Designing a minibinder for a fungal RanBD1 domain

The target is a RanBD1 domain-containing protein from Basidiomycota.

Target sequence: MSDDRERQLLQQQQQQRADDKTSVVAQMRCKIFLQQHHSVWKSLGTGKLKLFHSLPSGTKQLVVDSDKGGGKTVISTIVLTDGVERVGKTGVAIELSDQGDRTGIVYMLQMKTEQSATGLFEQLLVGTDRAKR

The site is a surface of strands and loops, including target residues F33, H37 to S43, E85 to K89, M108 and Q110. The binder is a helical protein of 92 residues.

Starting design: SLKFNFDSSSEEKFTLGVSLFRIAKSLPDDEENEELKKAMAELADSLMYDDDDDDDGEEVAKILEKLISNMSPRIREKFLSILKEIGVIQSN

Co-folded model of the target and the binder:
């Protein structure tokens, strides 16, 4: 009885996650920088970003894969809207989150064009973040 | 008295460019600061876009000295403090 109920609850939880529909709303190449101390930036090279939106949860996830190391993922974060900043014409800064909290770990993503940075920034601000909960 | 510790690598150019942009954004949007903000933003964009490996550190230093000479004493003090913090200049 209790084992069957526990298994059913786990299946329901997995079904609820599978009910979210995830779409890629931005995909582009970028330069990747990691913030060191005192606003010094270290280059991590080039890579490809993808921004995912999930409904009905409303979550936004940014994934950035580096060209180094055979496409290693260097950024995977839930986006908090007050953790993003537009920097110059082509830069977008993003702070990593952990379980809804800010980590203080910041990356800069530099796009090839101002239009790409604007498009990414607008998508990063769409919808709600965890603060509405 | 100012000693620039700037080697014009693309990493150091990017770091300086981000800092210049943020300082320019922090200045009031008024007539007094308009030309300074524009000059700082233009240099910042040039530094952030620059991915060549030319050694232009002396030219950047000359531009920085010109920008500093055009700042009010209060803005200059803040600007130099940030340049020290990011490692572009050393203490006087």
């Amino acid at each position: 009885m209790s084992d069957d109920r526990e298994r059913q609850l786990l299946q329901q939880q997995q079904q609820q996650r599978a009910d979210d529909k995830t779409s890629v709303v931005a995909q582009m190449r970028c330069k990747i920088f990691l913030q060191q101390h005192h606003s010094v930036w270290k280059s991590l090279g080039t890579g490809k970003l993808k921004l995912f939106h999930s409904l009905p949860s409303g979550t936004k996830q940014l994934v950035v894969d580096s060209d180094k190391g055979g496409g290693k993922t260097v950024i995977s974060t839930i986006v908090l809207t007050d953790g993003v900043e537009r920097v110059g014409k082509t830069g977008v800064a993003i702070e990593l989150s952990d379980q809804g909290d800010r980590t203080g770990i910041v990356y800069m993503l530099q796009m090839k064009t101002e239009q790409s940075a604007t498009g990414l920034f607008e998508q990063l601000l769409v919808g709600t973040d965890r603060a509405k909960r | 008295s100012l000693k620039f510790n700037f080697d014009s690598s693309s990493e150091e150019k990017f770091t300086l460019g981000v800092s210049l942009f943020r300082i320019a954004k922090s200045l009031p949007d008024d007539e007094e600061n308009e030309e300074l903000k524009k000059a700082m933003a233009e240099l910042a964009d040039s530094l952030m876009y620059d991915d060549d490996d030319d050694d232009d550190g002396e030219e950047v230093a000359k531009i920085l000295e010109k920008l500093i000479s055009n700042m009010s004493p209060r803005i200059r003090e803040k600007f130099l403090s940030i340049l020290k913090e990011i490692g572009v200049i050393q203490s006087n």

All structures and outcomes here are model predictions, untested by experiment. Every change is made in the binder, and each design is compared with the current lead, initially the starting design.

What happens with R22→V, E85→Q and I86→V? Predicted affinity falls sharply, and the model cannot place the binder reliably. Valine cannot form the salt bridge from binder R22 to target E85, a plausible cause. However, binder I86 also lay against target S39 and binder E85 grazed target H38, so the blame cannot be assigned.

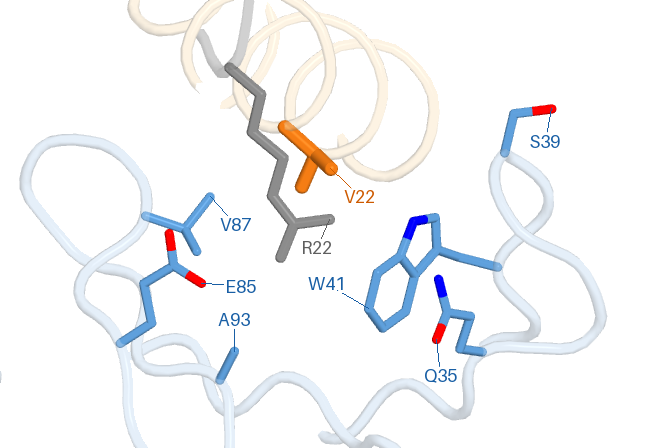
R22→V near target Q35, W41, E85 and V87, with the old side chain gray, the new one orange and target residues blue. Dashes in these pictures mark polar contacts in a single prediction; the discussion ignores those that don't recur across predictions.

How do V18→F and Y49→E fare? Predicted binding is greatly reduced, with the binder's position uncertain. V18, in helix 1, nestled among target W41, V87 and M108, where a phenyl ring may be too bulky. Y49, in helix 2, rested on target T90 and trades its ring for a charge.

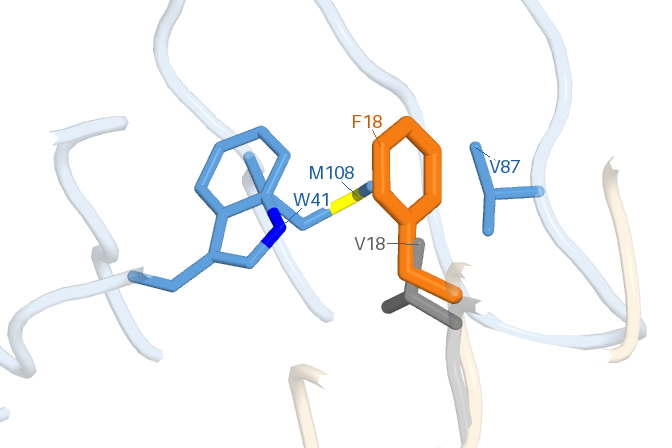
V18→F with target W41, V87 and M108.

What follows from E11→T and K25→R? The modelled interaction gets weaker, and no dependable binding geometry emerges. Binder E11 lay against target K42 and S43 and hydrogen-bonded to the S43 backbone, whereas K25 only brushed target R86. Losing an acid beside the target's lysine may be the cost.

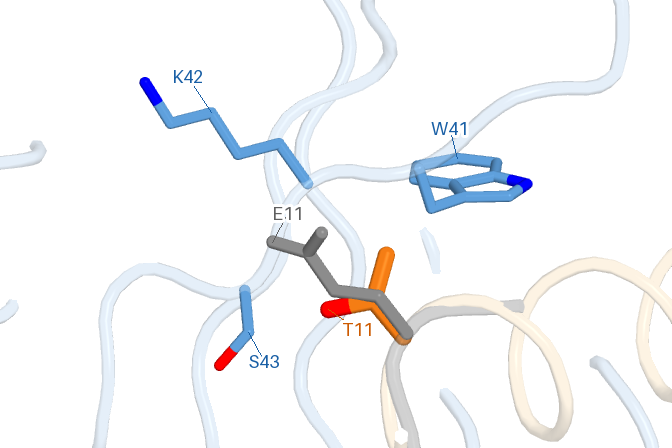
E11→T with target W41, K42 and S43.

What do D7→N and T15→S do? Predicted affinity rises sharply, and this design becomes the lead. Binder S15 keeps threonine's hydrogen bond to the target W41 backbone but no longer presses on target V40, which binder E85 now contacts. Dropping a methyl group may let the binder settle better, though the loop change at position 7, which has no lasting target contact, could also contribute.

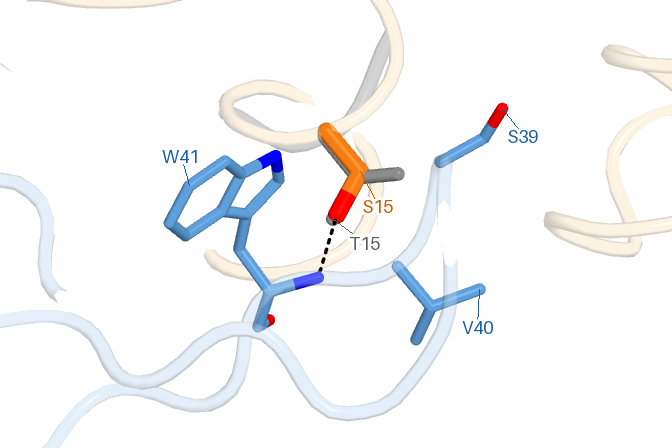
T15→S with target S39, V40 and W41.

How does the complex respond to V18→A and D45→V? The pair is predicted to destabilize it severely, leaving no trustworthy pose. Alanine probably underfills the hydrophobic patch at target W41, V87 and M108, while valine cannot keep the salt bridge from D45, in helix 2, to target K89.

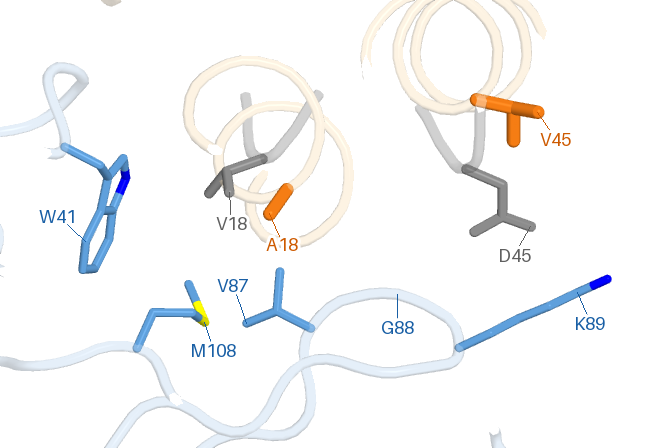
D45→V and V18→A, laid onto the earlier design's pose, with target W41, V87, K89 and M108.

What about S19→R and Y49→F? Predicted binding is reduced. Binder R19 leans on target S39, which serine only grazed, while F49 loosens the hold tyrosine had in the current lead on target Q110 and K112. Binder K25 gains a salt bridge to target E85, but the bridge to target K89 goes, as do helix 4's contacts with target S39 and V40. Arginine may be crowding that helix out.

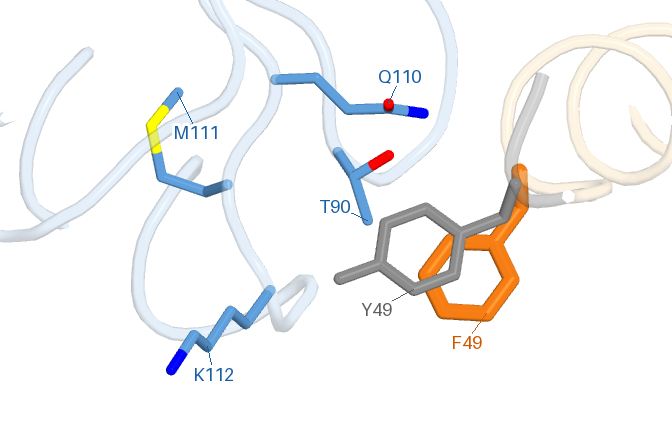
Y49→F with target T90, Q110 and K112.

Where do E11→M, S15→I and Y49→W lead? The modelled interaction gets much weaker, with no clear placement of the binder. Methionine removes the charge beside target K42, isoleucine removes the hydroxyl by the target W41 backbone, and tryptophan adds bulk near target Q110 and K112. Any of these could be responsible.

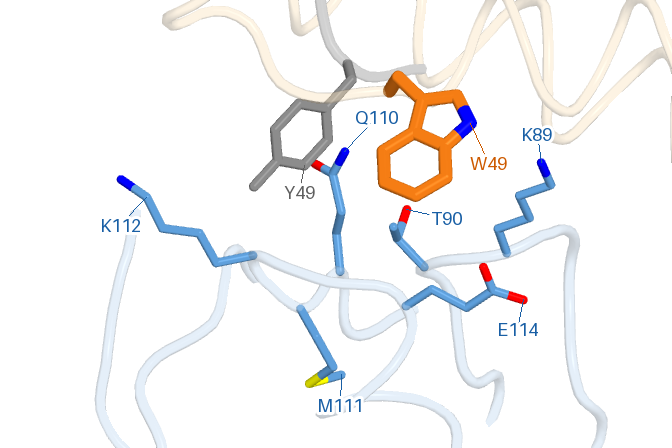
Y49→W with target T90, Q110, K112 and E114.

What is the effect of E11→D and Y49→A? Predicted binding is improved, and both changes are kept. The shorter acid preserves the contacts with target K42 and S43, including the backbone hydrogen bond. Binder A49 only skims target Q110, so the aromatic ring appears dispensable. The contacts do not explain the gain itself.

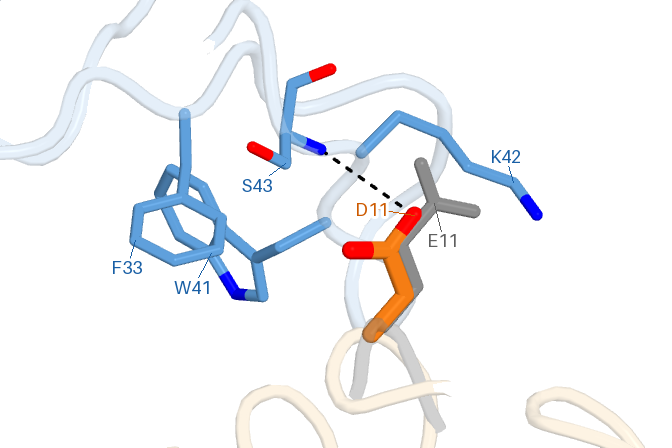
E11→D with target W41, K42 and S43.

How do F14→L, S15→A and R22→H turn out? Predicted affinity drops steeply, and the binding arrangement is uncertain. Binder F14 sat among target F33, W41, M108 and Q110, a space leucine may fill poorly. Alanine lacks the hydroxyl for bonding to target W41, and histidine is a short, mostly neutral partner for target E85. Their separate costs are unknown.

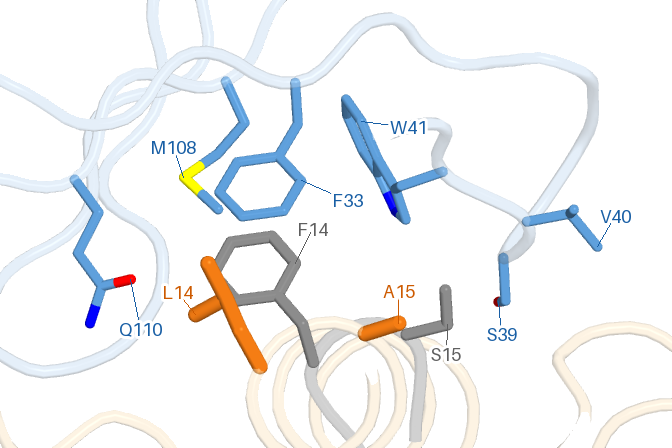
F14→L and S15→A with target F33, V40, W41, M108 and Q110.

What comes of S19→H and D45→Y? Predicted binding is greatly reduced. Binder Y45 still touches target K89 but loses aspartate's salt bridge and its hydrogen bond to that residue's backbone, suggesting that contact alone is insufficient. Meanwhile, binder H19 settles on target S39 and binder I86 leaves it, echoing the design with R19.

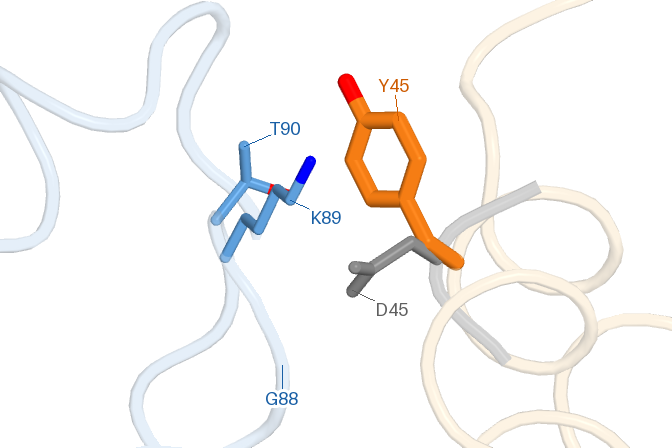
D45→Y with target G88, K89 and T90.

What happens with K25→R, D30→T and I82→D? They are predicted to stabilize the complex, and all pass into the lead. Binder R25 lies against target E85, forms a salt bridge with it and hydrogen-bonds to the target R86 backbone, as arginine's broad charged tip allows. D82, in helix 4, moves closer against target S39, while T30 has no stable contact. These gains may explain the result, and they make E11→T the likelier culprit in the earlier design with K25→R.

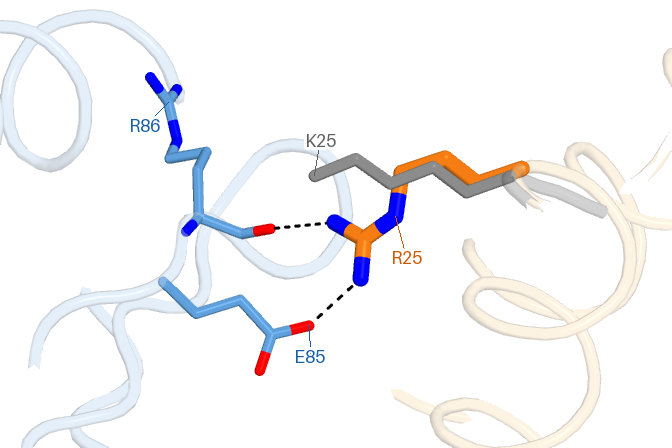
K25→R with target E85 and R86.

How does the lead take S19→I, F21→Q and R22→H? The modelled interaction gets far weaker. Binder Q21 retains phenylalanine's contacts with target V87 and G88, but H22 loses the salt bridge to target E85. As binder I19 moves against target S39, binder D82 loses contact with it and binder E85 loses its hydrogen bonds to it. Both the broken bridge and crowding are plausible causes.

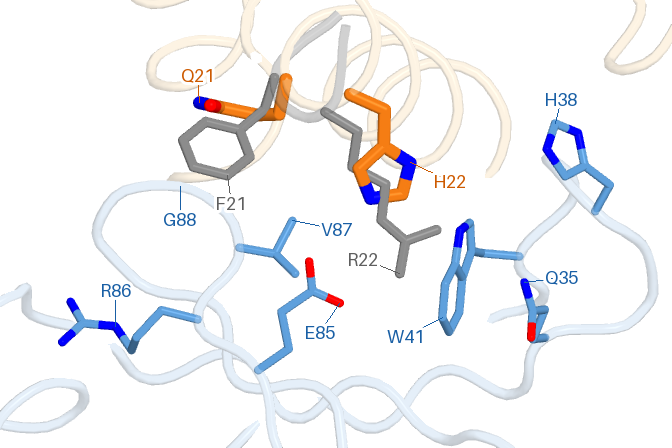
F21→Q and R22→H with target E85, R86, V87 and G88.

What do F21→W, M48→N and D82→Y bring? Predicted affinity falls. Binder W21 still covers target V87 and G88, and N48 keeps its backbone hydrogen bond to target Q110, which needs no particular side chain. Binder Y82, however, leaves target S39, and binder E85 lets go of target S39 and V40. A dislodged helix 4 may account for the loss.

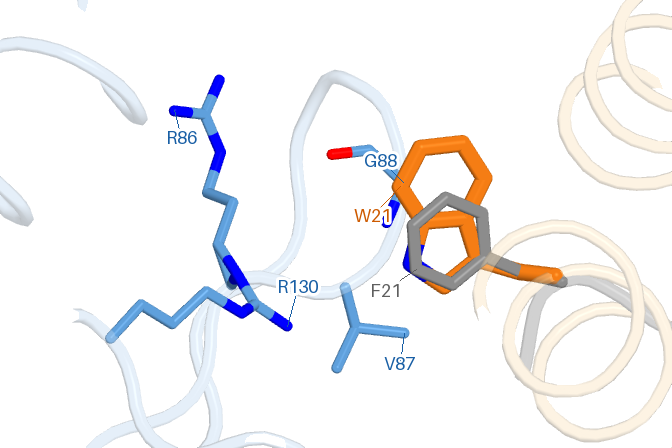
F21→W with target R86, V87 and G88.

What results from S8→L, D50→G and D55→P? Predicted binding is improved, making this the new lead. All three lie in binder loops with no persistent target contact before or after, so the contacts offer no explanation. Altered loop shape or reduced negative charge might play a part.

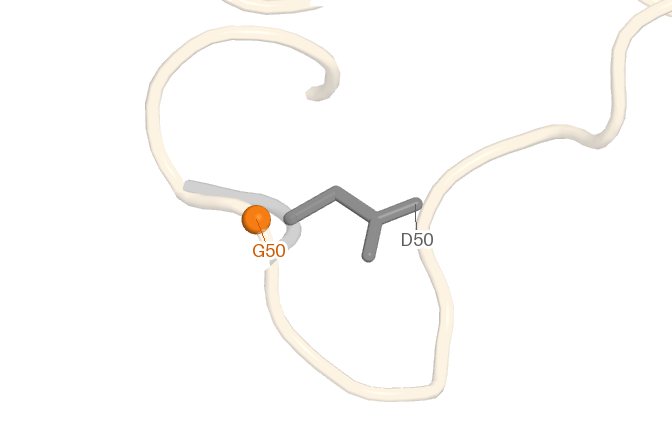
D50→G, with no target residue close enough to draw.

How do K3→D, D56→T and L80→E compare? Predicted binding is essentially unchanged, so the lead stays. The two loop positions and position 80 in helix 4 make no sustained target contact, which may be why shifting their charges matters little.

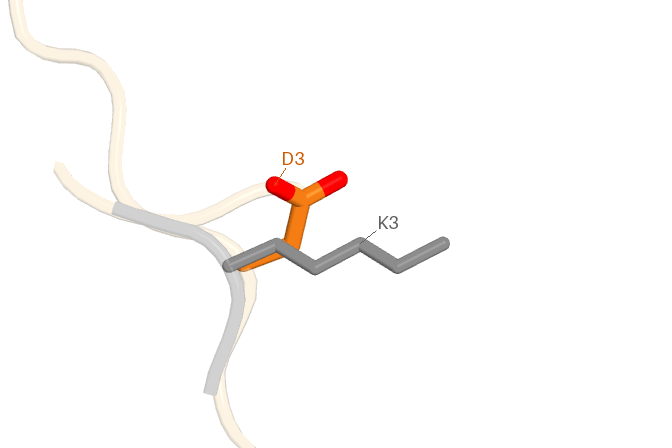
K3→D, with no target residue within drawing range.

What about D54→G and K62→A? Predicted affinity holds about level, and neither change is kept. Each removes a charge, from a loop and from helix 3 respectively, at a position that does not engage the target.

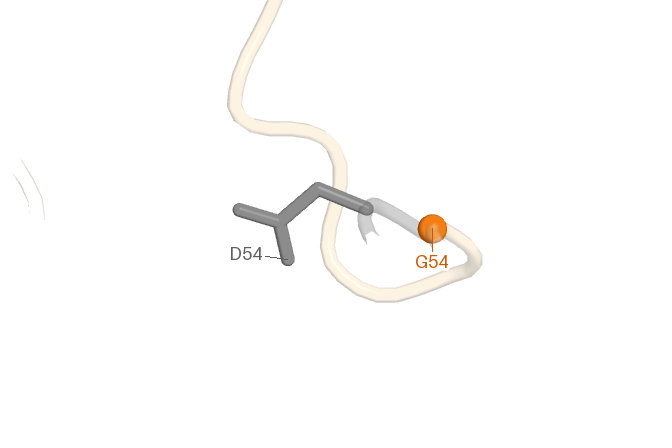
D54→G, with no target residue near enough to show.

What follows from K3→D and F21→N? The modelled interaction is about as strong as before, and the lead stands. Binder position 3 stays off the interface, while N21 only brushes target V87 and G88, where phenylalanine rested. The ring therefore seems to add little, which points toward the accompanying changes in the earlier losses with Q21 and W21.

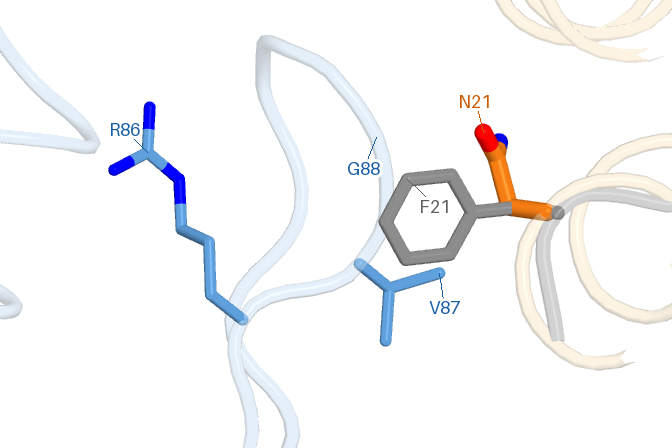
F21→N with target R86, V87 and G88.

How do I68→L and N70→G fare? Predicted binding is much the same, and they are not carried forward. Both lie in helix 3, without regular target contact in either form.

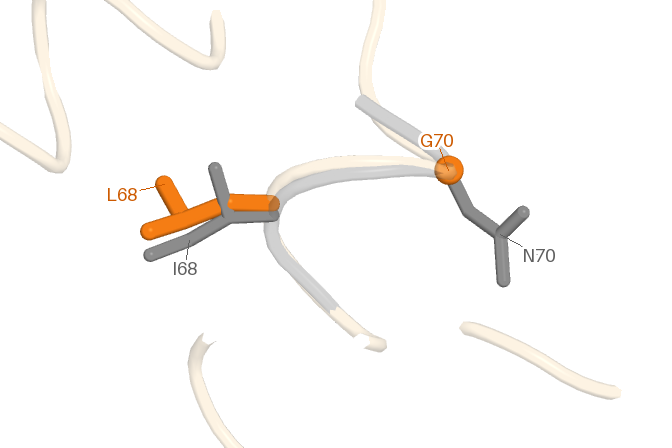
I68→L and N70→G, with no target residue close enough to draw.

The best design overall carries D7→N, S8→L, E11→D, T15→S, K25→R, D30→T, Y49→A, D50→G, D55→P and I82→D. Its predicted binding is greatly improved over the start, and its interface is modelled with confidence.

Final design: SLKFNFNLSSDEKFSLGVSLFRIARSLPDTEENEELKKAMAELADSLMAGDDDDPDGEEVAKILEKLISNMSPRIREKFLSDLKEIGVIQSN

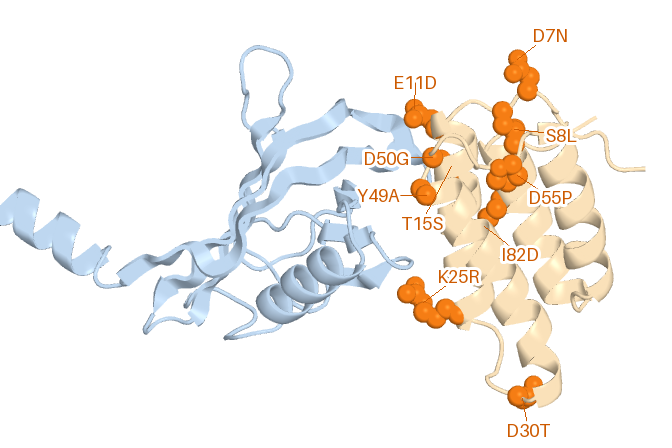
The final complex, with the target pale blue, the binder pale orange and side chains that differ from the start as orange spheres.

The predictions favor a hydrophobic center on helix 1, with aromatic F14 against target F33, W41, M108 and Q110, and medium-sized V18 against target W41, V87 and M108. Around it they favor polar partners: an acid at binder position 11 by target K42 and S43, serine at 15 for the target W41 backbone, arginines at 22 and 25 for target E85, and aspartate at 45 for target K89. Binder M48 adds a backbone hydrogen bond to target Q110, while binder D82, E85 and I86 gather around target S39. Binder position 49 can be small, and 21 tolerates asparagine.

Because changes were always tested in groups, the warnings are inferences. The predictions argue against resizing binder V18, shrinking F14, removing the hydroxyl at 15 or the charges at 11, 22 and 45, and placing bulky side chains at 19 or an aromatic ring at 82, where they may push helix 4 away from target S39.